Target, a VapC family toxin from a type II toxin-antitoxin system of Gammaproteobacteria: MSHYLIDSHILIWWLSNAANLNTNIKQIIENQDNTIWVSVATIWEIGIKQNLGKLNISEDLLAAINDEDFKILRINEHHANYAAKLPLHHKDPFDRMLIAQATIENIPIISQDDIFHQYLPFPFLNNLGT

Starting nanobody (VHH): QVQLQESGGGLVQPGGSLRLSCAASGDISSIKRLGWYRQSPGKQRELVATIGKSGWTIHVYSVKGRFTISRENAKNAWYLQMNSLKPEDTGVYYCHAKLRRGEDSWGQGTQVTVSS

A model of the two together, with the target as the first chain:
Amino acid sequence: MSHYLIDSHILIWWLSNAANLNTNIKQIIENQDNTIWVSVATIWEIGIKQNLGKLNISEDLLAAINDEDFKILRINEHHANYAAKLPLHHKDPFDRMLIAQATIENIPIISQDDIFHQYLPFPFLNNLGT
Amino acid sequence: QVQLQESGGGLVQPGGSLRLSCAASGDISSIKRLGWYRQSPGKQRELVATIGKSGWTIHVYSVKGRFTISRENAKNAWYLQMNSLKPEDTGVYYCHAKLRRGEDSWGQGTQVTVSS
């Protein structure tokens, strides 16, 4: 049983069955032995983009996450403190929070964004799979 | 395994309405969510709306307020109510089922044409 933390694009592409979603990543999410985590930061990020009209999708995200049997990863003070100290390779605070949580909780991030490789020696899942 | 059959497409004037139906057969209990997708001429297939087993819905921004996805559990049927239709809504509409993190099932498609 493995645990994975998905980013906002992976979650949206999974829920919408988008062609953009890498086949290896799709297989990891489809594997019932894996536990898929969604950060509270991701929920917040998607909510902001929907409220600003930047996403093509309007949805009840919490119900969708629950229906997929995904687990919600809460933010604590250690996550926040660690994220505040991360290098600014990427200006997006939501990505830095994911990195902090992945590092502290020892959960690999699944993403198709190569920028995550700049923060951690942690194994990232990308277009190349686990 | 799940089989899907769409119906209800046709020719309609701008501003008109259509209701698409998707009938499912086979292992219905394995369906995690069902979606409507459309493919306009010369474009890739795109999401229109999704409904989850708990009743949550997604509608893409371009159809929000005009289209409504719904389901009727007693008939193993799903619907897309399309109101205020525009010429840009023209395309082939597909029903899609996502099974318990596994296989996808697609219907054959039904044509919707919005033309004066």

Residues are numbered sequentially along each chain, with no antibody numbering scheme. The site on the target combines nonpolar side chains (Trp14, Leu15, Ile57, Ala63, Ala64), polar ones (Ser16, Asn17, Asn56) and acidic ones (Glu30, Asp67, Glu68, Asp69). The nanobody meets it with all three CDRs and part of its framework.

All structures and binding outcomes here are computed predictions, and none is an experimental measurement. Each design makes substitutions in the baseline, the best nanobody so far, and is compared with it.

## Design 1: positions 50 and 56

Glutamate in place of Thr50 and phenylalanine in place of Trp56, both in CDR2, make predicted binding much weaker. No reliable complex emerges. In the baseline, Trp56 rests against the target's Leu15, Ala63 and Ala64 and hydrogen-bonds to its Asp67, which phenylalanine cannot do. Glutamate may also be unwelcome near the target's nonpolar Leu15.

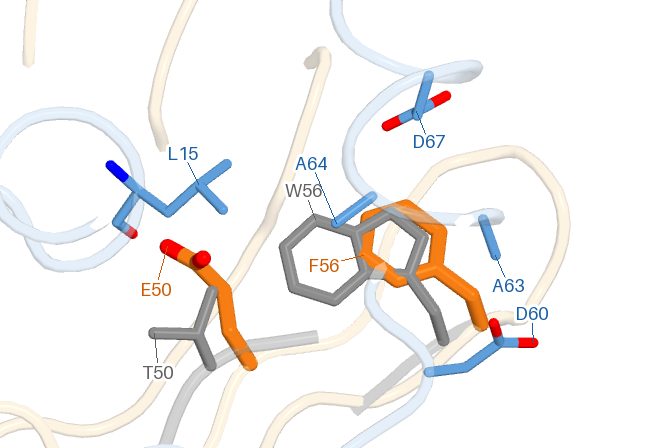
Glutamate at 50 and phenylalanine at 56 near the target's Leu15, Ala64 and Asp67, with old side chains gray, new ones orange and target residues blue. Throughout, dashed lines are the polar contacts of just the one model drawn; the description keeps to bonds found in a majority of the models.

## Design 2: positions 54, 58, 98 and 101

This design has glycine in place of Ser54 and tyrosine in place of Ile58 in CDR2, with glycine in place of Lys98 and tyrosine in place of Arg101 in CDR3. Predicted binding is far weaker, and the placement is uncertain. The glycines remove side chains that bond to the target's Asp67 and Glu30, but no single cause can be isolated.

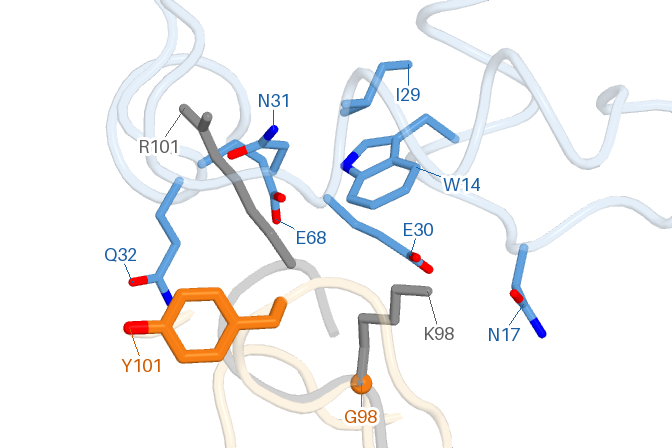
Glycine at 98 and tyrosine at 101, overlaid on the baseline pose near the target's Trp14, Ile29 and Glu30.

## Design 3: positions 52 and 54

Tyrosine in place of Gly52 and tryptophan in place of Ser54 are predicted to impair binding severely, leaving no trustworthy pose. The small original residues lie by the target's Asp67, which Ser54 holds through backbone and side chain. Large rings plausibly crowd this turn of CDR2.

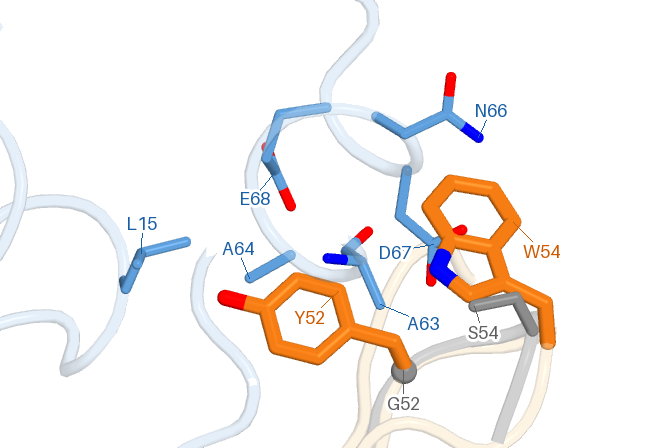
Tyrosine at 52 and tryptophan at 54, overlaid on the baseline pose near the target's Asp67 and Glu68.

## Design 4: positions 32 and 53

With tyrosine in place of Lys32 in CDR1 and histidine in place of Lys53 in CDR2, predicted binding is about the same. Position 32 trades a salt bridge with the target's Asp69 for packing and a hydrogen bond with its Glu68. His53 keeps the backbone hydrogen bond to the target's Asp67, which needs no particular side chain. The starting nanobody remains the baseline.

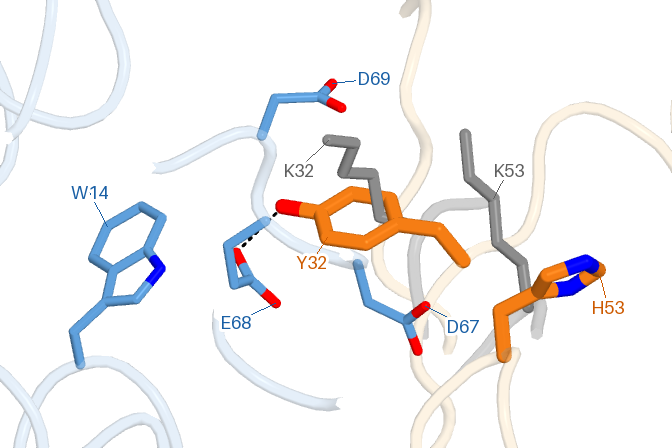
Tyrosine at 32 and histidine at 53 with the target's Asp67, Glu68 and Asp69.

## Design 5: positions 32, 59, 98 and 102

Arginine in place of Lys32, asparagine in place of His59, alanine in place of Lys98 and leucine in place of Gly102 make predicted binding stronger. The pose shifts, and Arg32 forms salt bridges with the target's Glu30 and Glu68. Asn59, in CDR2, pairs backbone to backbone with the target's Asn56.

In CDR3, Ala98 gives up a salt bridge to the target's Glu30 but removes a positive charge near its Lys26. Leu102 lies against the target's Trp14, Lys26, Gln27 and Glu30, where glycine had almost no contact. The credit cannot be divided, and all four substitutions enter the baseline.

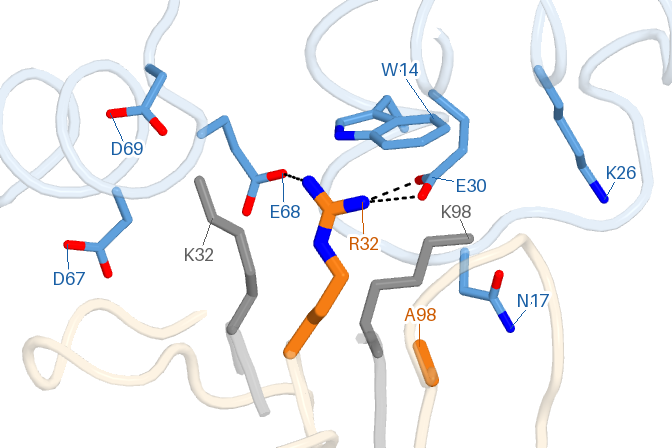
Arginine at 32 and alanine at 98 with the target's Trp14, Lys26, Glu30 and Glu68.

## Design 6: positions 54 and 56

Glutamate in place of Ser54 and phenylalanine in place of Trp56 give far weaker predicted binding and no dependable pose. Both original side chains hydrogen-bond to the target's Asp67. Neither replacement normally donates a hydrogen bond, and glutamate would probably repel the aspartate.

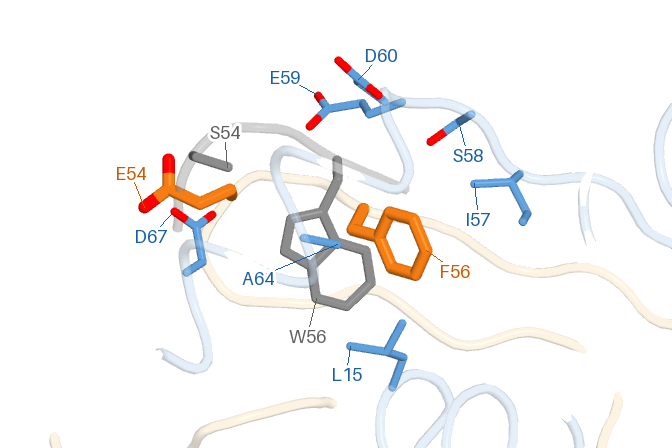
Glutamate at 54 and phenylalanine at 56 with the target's Leu15, Asp60, Ala64 and Asp67.

## Design 7: positions 58 and 102

Valine in place of Ile58 and histidine in place of Leu102 are predicted to impair binding greatly. Isoleucine touches the target's Leu15, Ser16, Leu55 and Ile57, whereas the shorter valine reaches only Leu55. His102 finds no lasting contact, and the binder's Arg32 and Arg101 lose their bonds to the target's Glu30. Poorer nonpolar packing at both positions is a likely cause.

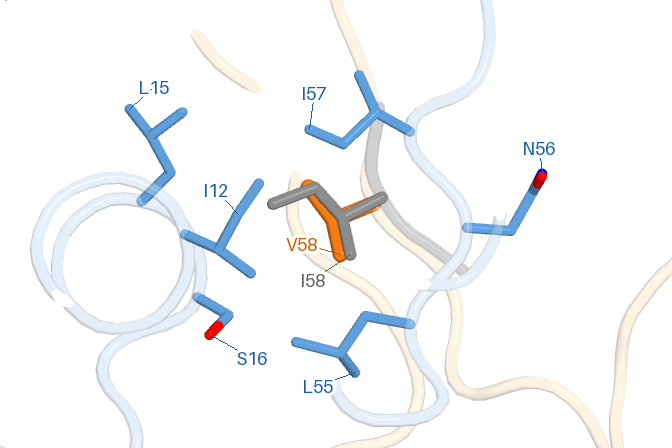
Valine at 58 with the target's Leu15, Ser16, Leu55 and Ile57.

## Design 8: positions 58 and 101

Leucine in place of Ile58 and glycine in place of Arg101 are predicted to improve binding. Leu58 still sits against the target's Ser16, Leu55 and Ile57, though no longer its Leu15. Gly101 preserves the backbone hydrogen bond to the target's Glu30, suggesting that the arginine side chain is dispensable in this pose. The contacts do not explain the gain. Both substitutions are carried forward.

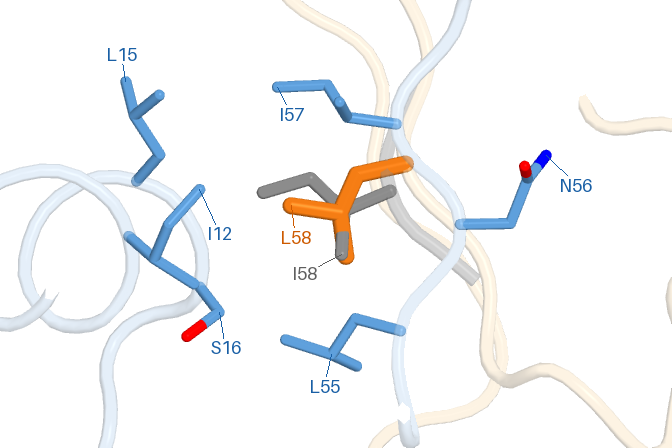
Leucine at 58 with the target's Leu15, Ser16, Leu55 and Ile57.

## Design 9: positions 33 and 101

With tyrosine in place of Arg33 in CDR1 and aspartate in place of Gly101, predicted binding is much weaker. Tyr33 still reaches the target's Trp14 and Leu15 and adds its Asn17, but cannot keep the salt bridge to its Glu68. Asp101 brings negative charge beside the target's Glu30, which loses its salt bridge with the binder's Arg32. Both substitutions seem to worsen the charge match.

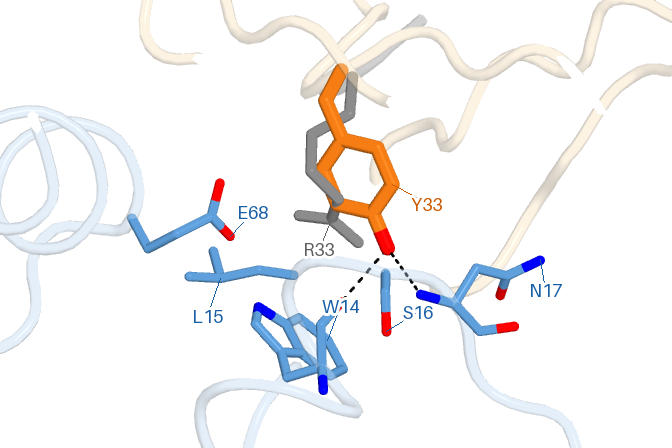
Tyrosine at 33 with the target's Trp14, Leu15, Asn17 and Glu68.

## Design 10: positions 32 and 59

Lysine in place of Arg32 and histidine in place of Asn59 restore the starting residues, and predicted binding is weaker. The salt bridges at 32 and the backbone bond at 59 survive. However, Lys32 lacks arginine's packing against the target's Trp14, and the binder's Leu58 slips off the target's Ser16. Arginine's flat guanidinium group may therefore offer more than charge, although position 59 could also contribute.

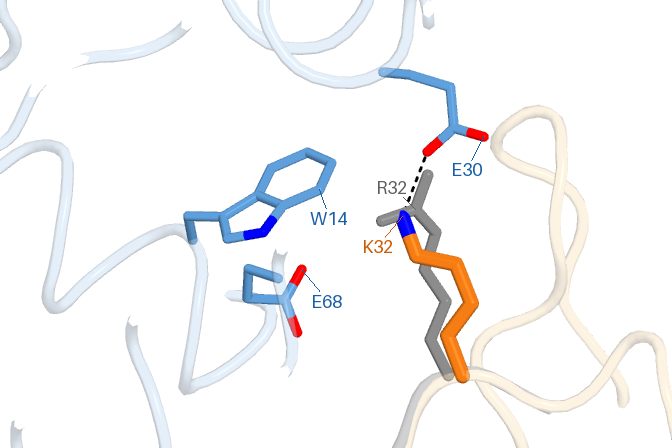
Lysine at 32 with the target's Trp14, Glu30 and Glu68.

## Design 11: positions 52 and 59

Aspartate in place of Gly52 and glutamine in place of Asn59 weaken predicted binding sharply, with no convincing pose. Aspartate would add bulk and like charge near the target's Asp67. Asn59 binds the target's Asn56 through the backbone, so the contacts say little about glutamine's effect.

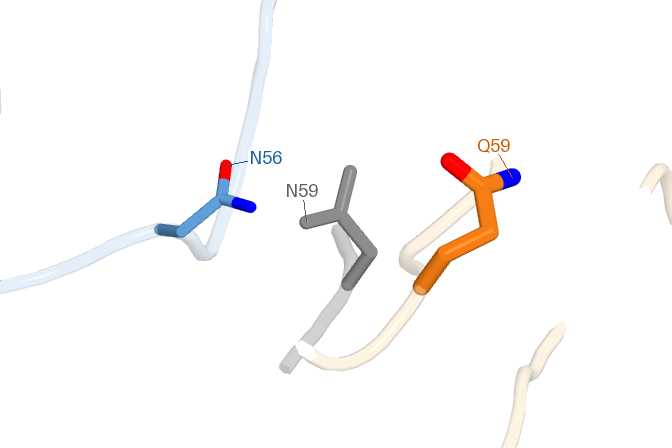
Glutamine at 59 with the target's Asn56.

## Design 12: positions 100 and 102

Leucine in place of Arg100 and valine in place of Leu102, both in CDR3, are predicted to impair binding. Leu100 gains contact with the target's Gln32, but Val102 has no stable hold on the patch around its Trp14. The binder's Arg32 and Gly101 also let go of the target's Glu30. As with histidine at 102, this suggests that leucine helps seat the loop.

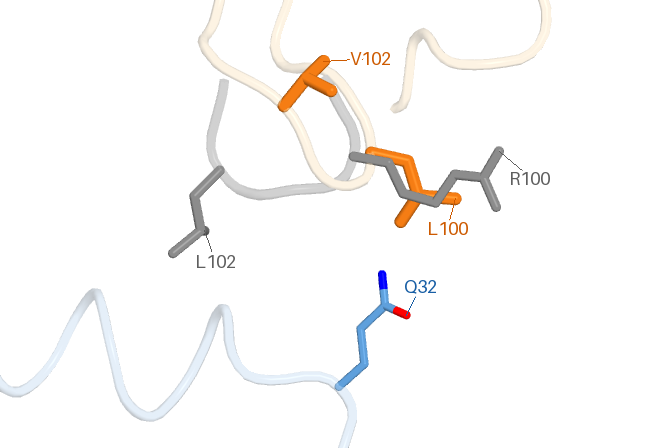
Leucine at 100 and valine at 102 with the target's Gln32, the baseline binder overlaid on the new pose.

## Design 13: positions 32 and 33

Lysine in place of Arg32 and tyrosine in place of Arg33 leave predicted binding far weaker and the complex ill-defined. In the baseline these arginines touch the target's Trp14 and Leu15 and pair with its Glu30 and Glu68. Replacing both probably loosens this shared anchor.

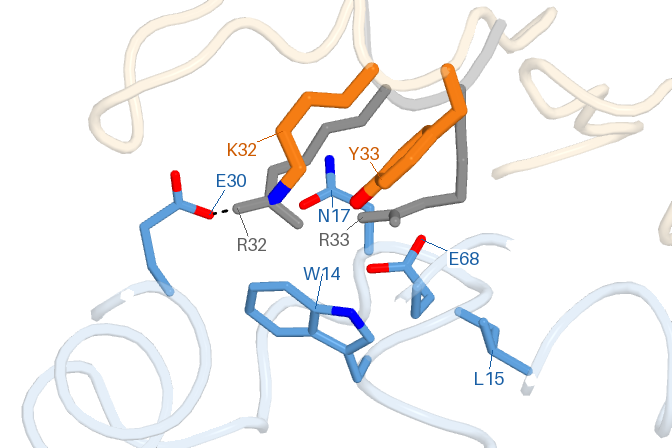
Lysine at 32 and tyrosine at 33 with the target's Trp14, Leu15, Glu30 and Glu68.

## Design 14: positions 52 and 58

With glutamine in place of Gly52 and tyrosine in place of Leu58, predicted binding falls steeply. Gln52 gains a hydrogen bond to the target's Glu68, but the binder's Lys53 backbone and Ser54 side chain lose theirs to its Asp67. Tyr58 also loses the target's Leu55. Even an uncharged side chain at 52 may displace the turn.

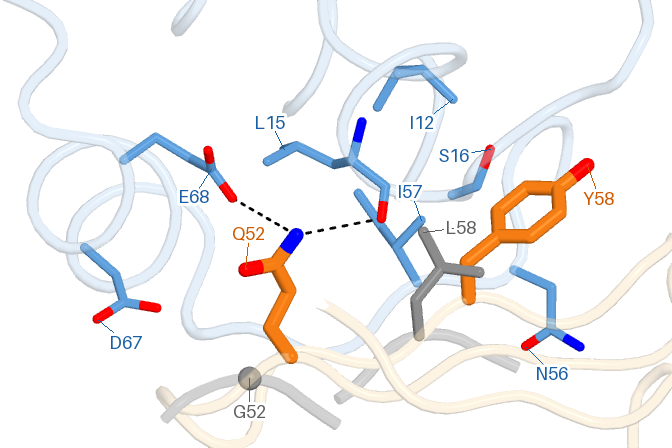
Glutamine at 52 and tyrosine at 58 with the target's Ser16, Ile57, Asp67 and Glu68.

## Design 15: positions 52 and 58

Glutamate in place of Gly52 and isoleucine in place of Leu58 are predicted to impair binding heavily, and no credible pose results. Earlier baselines accommodate isoleucine, so suspicion falls on the glutamate, large and negative beside the target's Asp67.

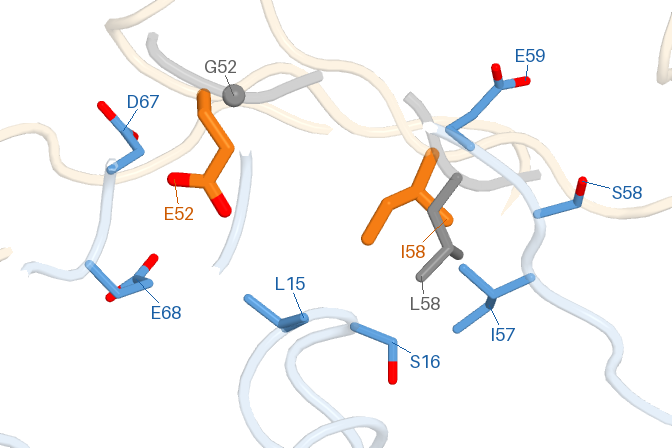
Glutamate at 52 and isoleucine at 58 with the target's Ser16, Ile57, Asp67 and Glu68.

## Design 16: positions 58 and 98

Histidine in place of Leu58 and glycine in place of Ala98 make predicted binding much weaker, with the placement unresolved. A polar ring is likely a poor partner for the target's Leu55 and Ile57. Ala98 has no persistent target contact, so any harm from glycine may come through a more flexible CDR3.

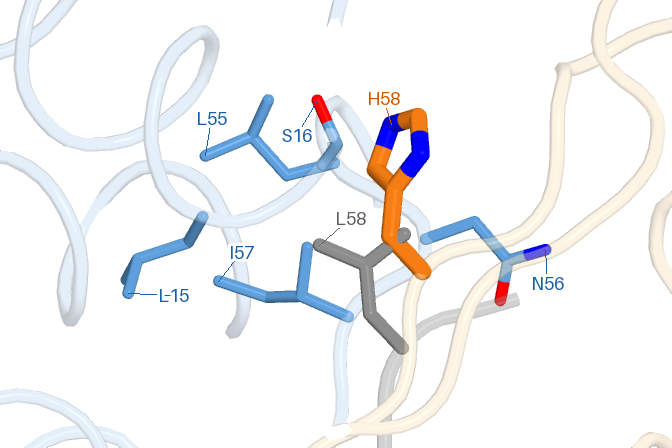
Histidine at 58 with the target's Ser16, Leu55 and Ile57.

## Design 17: positions 28 and 50

With valine in place of Ile28 in CDR1 and isoleucine in place of Thr50, predicted binding is stronger. Neither residue at 28 holds the target, while Ile50 settles against its Ser16, where threonine only grazes its Leu15. The binder's Tyr37 gains a hydrogen bond to the target's Asn17, although its Arg33 and Thr57 lose bonds to the target's Leu15 and Ser58, respectively. Better filling at 50 is a plausible but untested explanation. Both substitutions are kept.

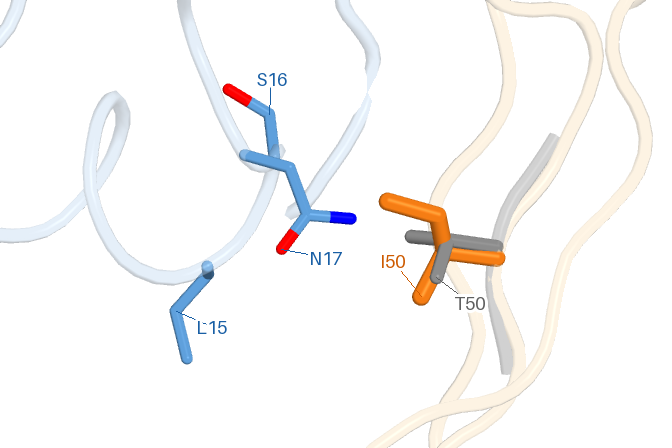
Isoleucine at 50 with the target's Leu15, Ser16 and Asn17.

## What the target wants from a binder

Design 17 is the best overall, with a confidently modelled interface and much stronger predicted binding than the start. It carries Val28, Arg32, Ile50, Leu58, Asn59, Ala98, Gly101 and Leu102.

Final sequence: QVQLQESGGGLVQPGGSLRLSCAASGDVSSIRRLGWYRQSPGKQRELVAIIGKSGWTLNVYSVKGRFTISRENAKNAWYLQMNSLKPEDTGVYYCHAALRGLEDSWGQGTQVTVSS

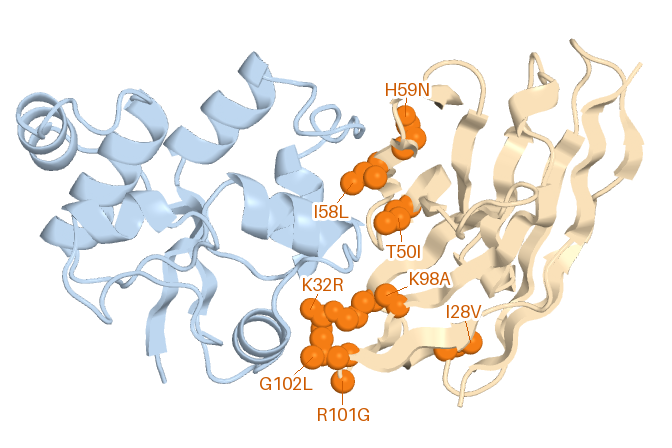
The final complex, with the target pale blue, the binder pale orange and side chains that differ from the start as orange spheres.

The predictions favor arginines at binder positions 32 and 33, which supply positive charge for the target's Glu30 and Glu68 while lying against its Trp14 and Leu15. In CDR2 they favor glycine at 52, followed by Ser54 and Trp56 as hydrogen-bond donors to the target's Asp67, with the tryptophan also covering nonpolar surface.

Aliphatic side chains of the right reach complete the interface: isoleucine at 50 by the target's Ser16, leucine at 58 by its Leu55 and Ile57, and leucine at 102 by its Trp14. Binder positions 53, 59 and 101 contribute mainly through the backbone, and the framework's Tyr37 and Tyr61 add hydrogen bonds.

Since substitutions always come in groups, these preferences are inferences. The predictions argue against bulk at 52 and 54, phenylalanine at 56, rings or the shorter valine at 58 and 102, glycine at 98, and new acidic side chains near the target's Glu30 or Asp67.